# Mutating a minibinder against a GrpB family protein

The target was a GrpB family protein from Alteromonadaceae.

Target sequence: MKHRERDKIEIVPYKKAWHEQFEIAKRCLLSTLSDICVCIDHIGSTSIPDMPAKDRIDIQIGVREISPAICNTINQRISKLNLPNAYMSQDHLPPNESCRADWRKIYLQGVTEQWSFKANIHIRKIDAKNFKYALLFRDYLSIDDDTAKAYAIFKQTLATQIPDDRDLYSQLKDPVCDLIMISARRWHEQTK

Starting binder sequence: GKLLVEVTWEFDGREYTARVMEIDADDDDRRFLIQIFDGDEPVYKSMQIRKDGDFEFEFELEL

Computed backbone of the complex, before any changes:
């Protein structure tokens, strides 16, 4: 078995280019997946104004169903974009969540010669808990400056302390993201 | 143990603190204590063990 060296984690300052990157990817994805795709959203840290992040955008595609059959259909379509194959995957379950089906996704890396940047592409069932989680996380951090600054400091500090283990970095972030979501859900209830 | 990060923020009059520590141990595994507080009240605590590309929870206490 061969060891594969992983890239160091680097948190960079917010780049205005991330929005343009998303729009480029969205146009390509819509042209290829229009009958499957309900919506395409910019999510994650690169979608939050002034948020430092890894230089890799996160894209969420909403679909009506998650299944191996849908994954195969997606793979047939995206081959035209020279994208890597998508595969069935699983998001982490926040505290007090037990229904794994609500946290399933189809995932692929958005790496292709069609554009000059890197993306993570998450395909989730519309209105599932993981789909709503991603949108609410983005929306809340986009309007709550104090929490956004705290999250930025947390990410930068953690990456400095654990620069060599991307999976560990991601794992240790999950509880903090889930904590932020407690505040996000309270905020959402107040704005109904 | 070694404090890796501690961050506090406020929302709607509530103060939250997230703390991550690396715990010293005599074995080869790396151990991380994650603690989250709502004011003085602990609302999350876990000990996560990093082993050869995998994770194990020694314990986890949730909201």
């Amino acid at each position: 078995m061969k060891h594969r060296e992983r890239d160091k984690i680097e948190i960079v300052p917010y780049k205005k280019a991330w929005h343009e990157q998303f729009e480029i990817a969205k146009r390509c994805l819509l042209s290829t997946l229009s009958d499957i795709c309900v919506c395409i959203d910019h999510i994650g840290s690169t979608s939050i104004p002034d948020m430092p992040a890894k230089d890799r955008i996160d894209i969420q595609i909403g679909v009506r169903e998650i299944s191996p059959a849908i994954c195969n259909t997606i793979n047939q379509r995206i081959s035209k974009l020279n994208l890597p194959n998508a595969y069935m995957s699983q998001d982490h379950l926040p505290p007090n969540e037990s229904c794994r089906a609500d946290w399933r996704k189809i995932y692929l890396q958005g790496v292709t010669e069609q554009w000059s940047f890197k993306a993570n592409i998450h395909i989730r069932k519309i209105d599932a808990k993981n789909f709503k989680y991603a949108l609410l996380f983005r929306d809340y951090l986009s309007i709550d400056d104090d929490t956004a600054k705290a999250y930025a400091i947390f990410k930068q500090t953690l990456a400095t302390q654990i620069p060599d283990d991307r999976d560990l970095y991601s794992q240790l972030k999950d509880p903090v993201c889930d904590l932020i979501m407690i505040s996000a859900r309270r905020w959402h209830e107040q704005t109904k | 143990g070694k404090l890796l990060v501690e961050v506090t923020w406020e929302f709607d009059g509530r103060e939250y603190t997230a703390r991550v520590m690396e715990i010293d141990a005599d074995d080869d595994d790396r151990r991380f204590l994650i603690q989250i507080f709502d004011g003085d009240e602990p609302v999350y605590k876990s000990m996560q063990i990093r082993k050869d590309g995998d994770f194990e929870f020694e314990f986890e206490l949730e909201l």

All structures and binding effects described here were predicted by computation, and none was measured.

## Candidate 1: R30F and V43T

The binder's Arg30, on strand 3, only grazed target Leu168, while Val43, on strand 4, had no lasting target contact. Probably, R30F and V43T together left the binder binding far less tightly. No reliable complex emerged, and the sparse original contacts did not explain the loss. The starting sequence remained the working design.

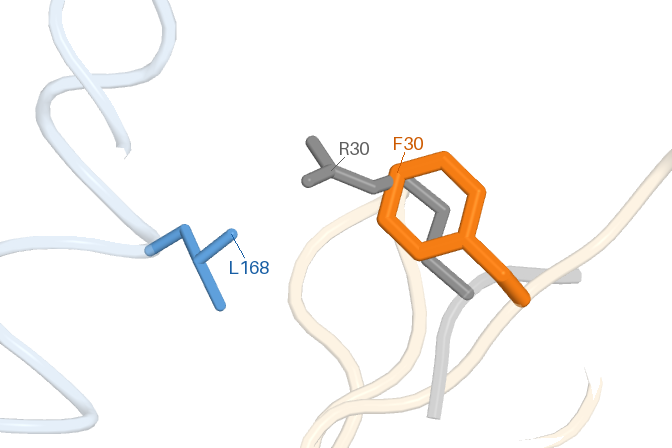
R30F near target Leu168, with the variant laid onto the earlier pose, the old side chain in gray, the new one in orange and the target residue in blue. Each close-up shows one of several predicted models, with close polar atoms joined by dashes; some don't hold up in repeat predictions, and the text doesn't count them.

## Candidate 2: L4Y

Binder Leu4, on strand 1, rested against target Gln161 and Ile162. The binder was modified through L4Y, and its predicted affinity fell steeply. The candidate could not be placed with confidence and was dropped. An aromatic ring may have fitted poorly in the space leucine occupied.

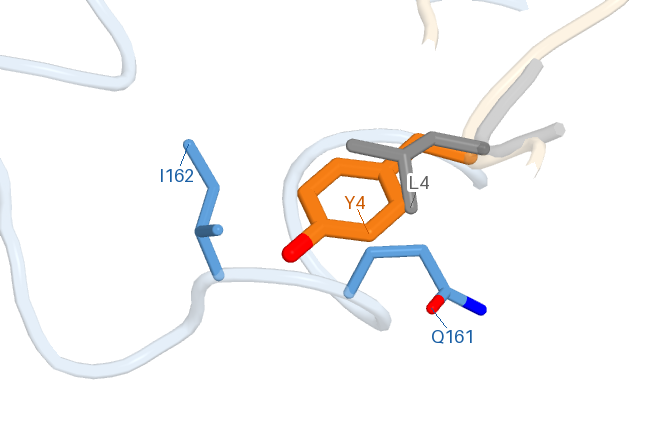
L4Y beside target Gln161 and Ile162.

## Candidate 3: V7I and R50M

Binder Val7, on strand 1, nestled against target Ala150, Ile153 and Phe154, and binder Arg50, on strand 4, formed a salt bridge with target Asp165. Calculations indicated that V7I with R50M strongly disfavored complex formation, and neither was kept. The bound arrangement was uncertain, but crowding by the larger isoleucine or loss of the charge pair could have been responsible.

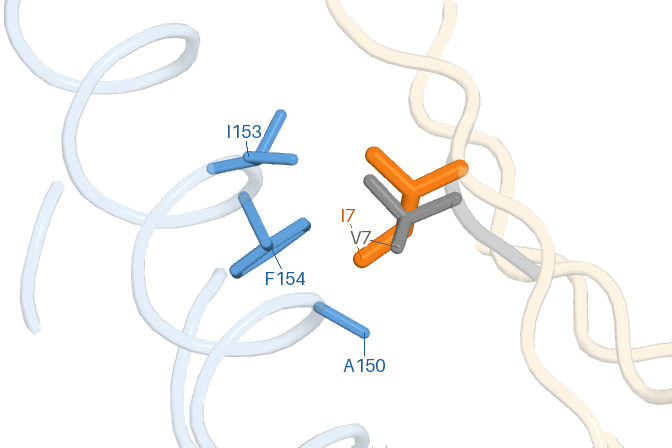
V7I with target Ala150, Ile153 and Phe154.

## Candidate 4: L4H

L4H replaced the binder leucine lying against target Gln161 and Ile162. It probably left binding much weaker, and was discarded without yielding a dependable pose. Together with the tyrosine result, this suggested that the site preferred an aliphatic side chain to a flat, partly polar ring.

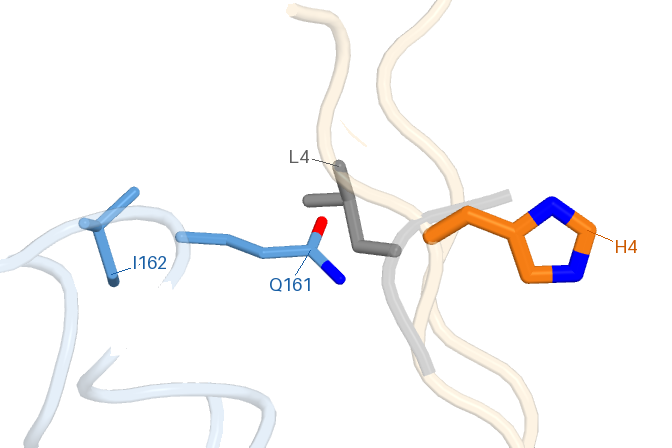
L4H beside target Gln161 and Ile162.

## Candidate 5: Y44F and F55L

Binder Tyr44, on strand 4, leaned on target Pro175, and binder Phe55, in a loop, covered target Asp167, Leu168 and Gln171. With Y44F and F55L, computed affinity dropped sharply, so the working design stood. No trustworthy pose was available to show whether the missing hydroxyl or the missing ring mattered more.

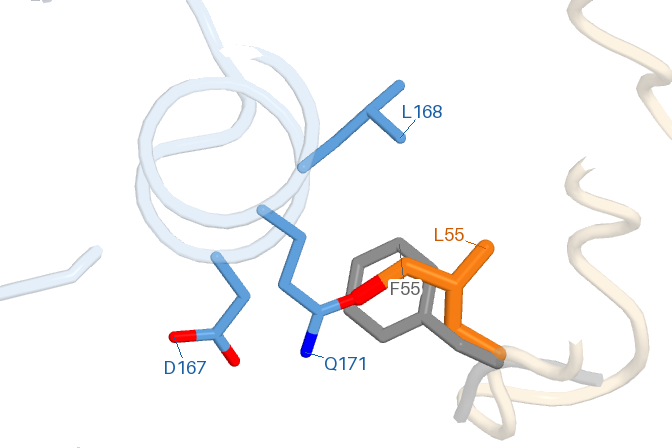
F55L near target Asp167, Leu168 and Gln171.

## Candidate 6: R14K and F32L

Binder Arg14, on strand 2, sat near another positive charge, target Arg186. Binder Phe32, on strand 3, touched target Leu168 and Leu172. Calculations indicated that R14K with F32L heavily disfavored the complex, and both were set aside. The pose was unresolved. Since lysine preserved the charge, reduced hydrophobic coverage at position 32 seemed the likelier cause, though it was not tested alone.

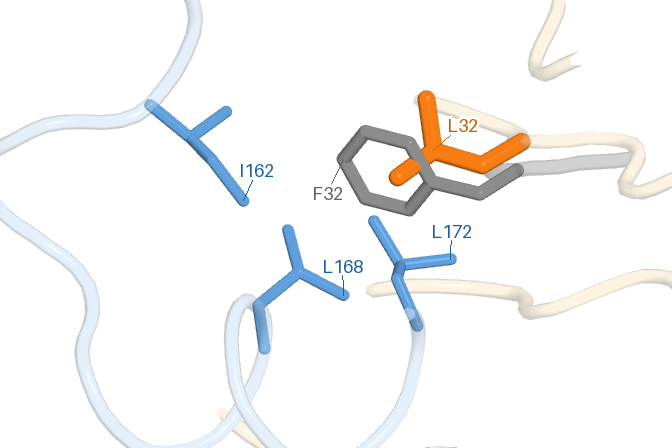
F32L with target Ile162, Leu168 and Leu172.

## Candidate 7: F11L

Binder Phe11, on strand 1, contacted target Tyr140, Ser183 and Trp187. F11L was predicted to leave the binder holding the target far more tightly, and this candidate became the working design.

Leu11 retained target Tyr140 and Ser183, gave up Trp187, and reached Thr147 and Leu179. Target Arg186 also changed partners: it gained a salt bridge with binder Asp12, lost its hydrogen bond to binder Tyr16, and was no longer close to binder Arg14. The smaller leucine may have let this end of the strand settle into better packing and charge pairing.

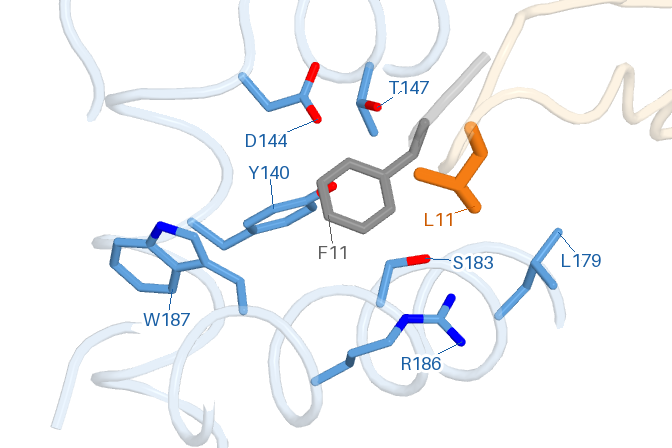
F11L among target Tyr140, Thr147, Leu179, Ser183, Arg186 and Trp187.

## Candidate 8: M21S

Binder Met21, on strand 2, made no consistent contact with the target. After M21S, predicted affinity held about steady. Serine made none either, which likely explained the indifference, and the mutation was not retained.

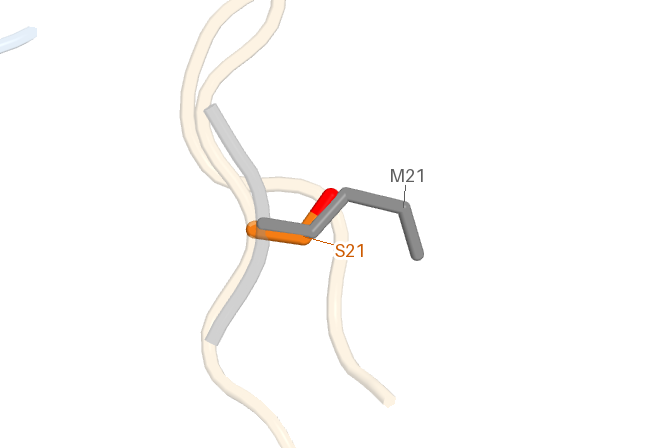
M21S, with no target residue close enough to draw.

## Candidate 9: A18V and S46R

Binder Ala18, on strand 2, touched target Phe154, whereas binder Ser46, on strand 4, had no regular partner. Calculations indicated that A18V with S46R was roughly neutral toward complex formation, and the working design stayed unchanged.

Val18 added target Val176, while Arg46 met target Pro175 and hydrogen-bonded to the backbone of target Gln171. Binder Gln48 also picked up target Leu168. The cost of desolvating and ordering an arginine may have offset these extra contacts.

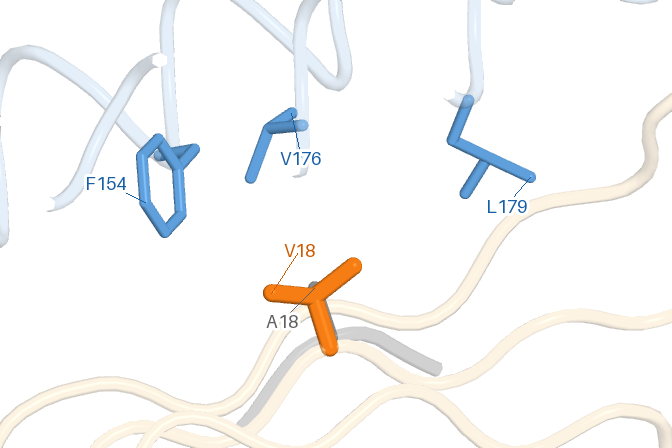
A18V near target Phe154, Val176 and Leu179.

## Candidate 10: D52N

Asp52 lay in a binder loop without a stable target contact. D52N was expected to leave binding about as tight as before. Asparagine likewise stayed unengaged, suggesting that this charge mattered little, and Asp52 was kept.

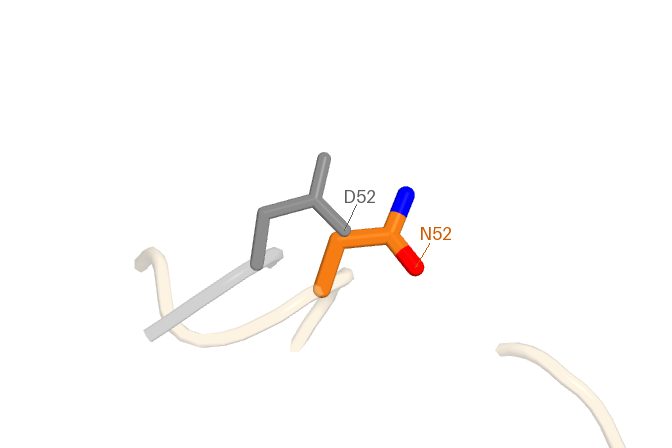
D52N, with no target residue within drawing range.

## Candidate 11: V7L and R50N

Binder Val7 sat against target Ala150, Ile153 and Phe154, and binder Arg50 paired with target Asp165. The binder was altered through V7L and R50N, and its modelled affinity fell a long way, so neither went forward.

Leu7 lost target Ile153, Asn50 only brushed target Asp165, and binder Trp9 lost target Thr147. As in candidate 3, a larger residue at position 7 accompanied removal of the salt bridge, so either could have done the damage.

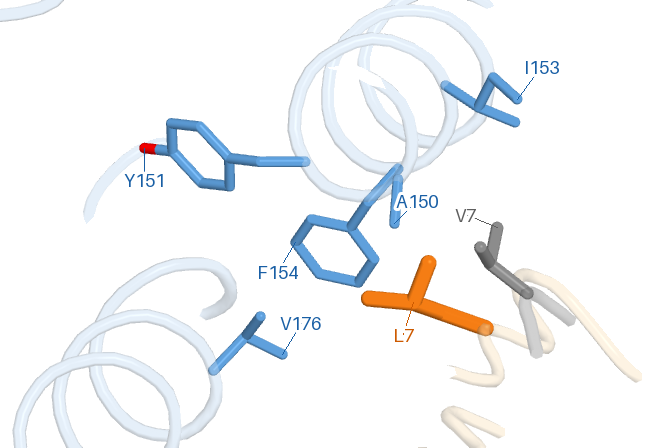
V7L among target Ala150, Tyr151, Ile153, Phe154 and Val176.

## Candidate 12: R30K

Binder Arg30 made only glancing contact with target Leu168. Calculations indicated that R30K disfavored complex formation, and arginine stayed. Lysine preserved the charge but had no persistent target contact. So small a difference did not readily explain the decline.

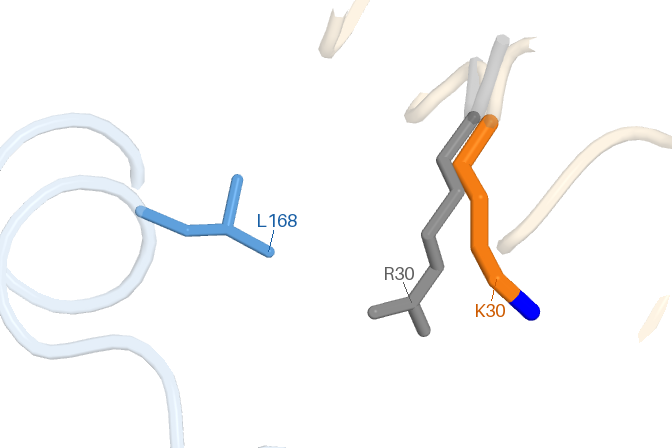
R30K near target Leu168.

## Candidate 13: V20W and F55Q

Binder Val20, on strand 2, abutted target Phe154, and binder Phe55 lay over target Asp167, Leu168 and Gln171. V20W with F55Q was predicted to leave binding far looser, and the pair was rejected. No convincing pose resulted. Tryptophan may have overfilled a snug site, glutamine may have sacrificed hydrophobic contact, or both.

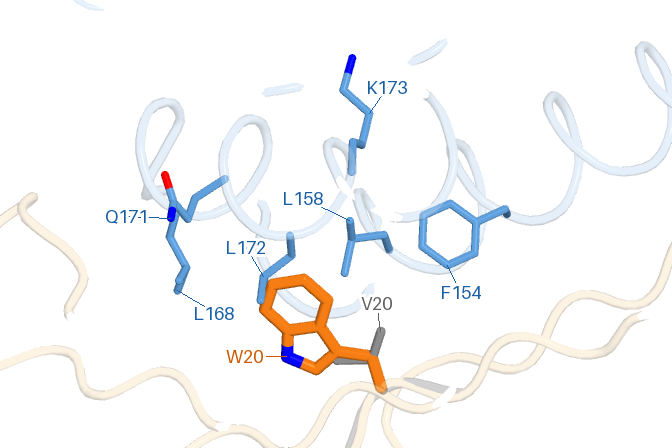
V20W, laid onto the earlier design's pose, near target Phe154, Leu158, Leu168 and Leu172.

## Candidate 14: W9F and Q35E

Binder Trp9, on strand 1, touched target Thr147, Ala150 and Leu179, while binder Gln35, on strand 3, had no steady partner. With W9F and Q35E, predicted affinity rose, and both joined F11L in the working design.

Phe9 kept target Ala150 and exchanged the other contacts for Tyr151, Val176 and Ile180. Glu35 remained off the interface. The smaller ring plausibly fitted better between the target's helices, although a contribution from the added negative charge could not be excluded.

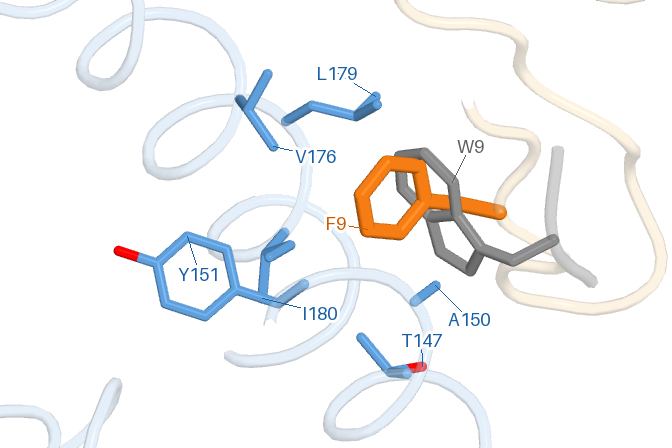
W9F among target Thr147, Ala150, Tyr151, Val176, Leu179 and Ile180.

## Candidate 15: R14K and F32Y

Binder Arg14 now had no sustained target contact, and binder Phe32 met target Ile162, Leu168 and Leu172. Calculations indicated that R14K with F32Y was about neutral toward complex formation, and neither was adopted.

The pose shifted, but Tyr32 kept the same partners and Lys14 stayed free. The contrast with candidate 6 suggested that position 32 needed an aromatic ring, though the working design had changed in between.

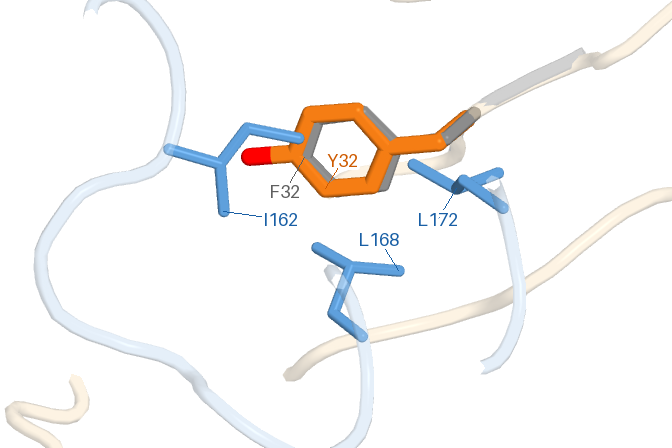
F32Y with target Ile162, Leu168 and Leu172.

## The final design: W9F, F11L and Q35E

Candidate 14 was the best overall, with a confidently modelled interface and far better predicted binding than the start.

Final sequence: GKLLVEVTFELDGREYTARVMEIDADDDDRRFLIEIFDGDEPVYKSMQIRKDGDFEFEFELEL

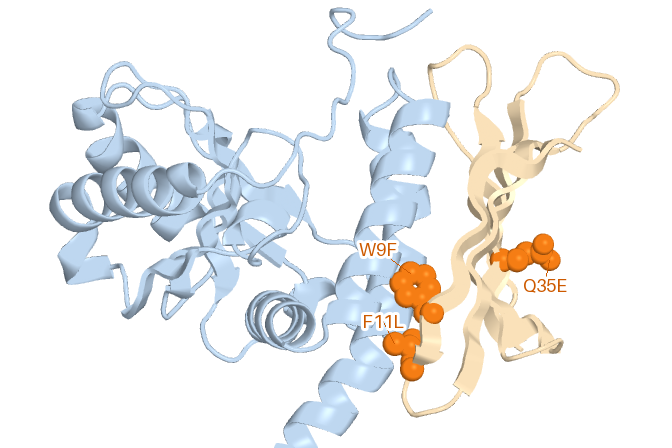
The final complex, with the target in pale blue, the binder in pale orange and the side chains changed by W9F, F11L and Q35E as orange spheres.

## What this target wanted

The predictions favored a hydrophobic sheet face laid across the target's helices. Binder Val5, Val7, Ala18 and Val20 surrounded target Phe154, while binder Ile34, Ile36 and Tyr44 covered target Pro175. Fit appeared to matter more than bulk: leucine outperformed phenylalanine at binder position 11, and phenylalanine, alongside Q35E, outperformed tryptophan at 9. The results also favored leucine at 4 and, less directly, an aromatic ring at 32. Salt bridges flanked this core, joining binder Asp12 to target Arg186 and binder Arg50 to target Asp165.

The predictions argued against polar rings at binder position 4 and against replacing Arg30. Enlarging Val7 or Val20, removing the charge of Arg50, and changing Tyr44 or Phe55 also looked risky. Those warnings came only from paired mutations, however, and Phe55 was not among the final design's contacts.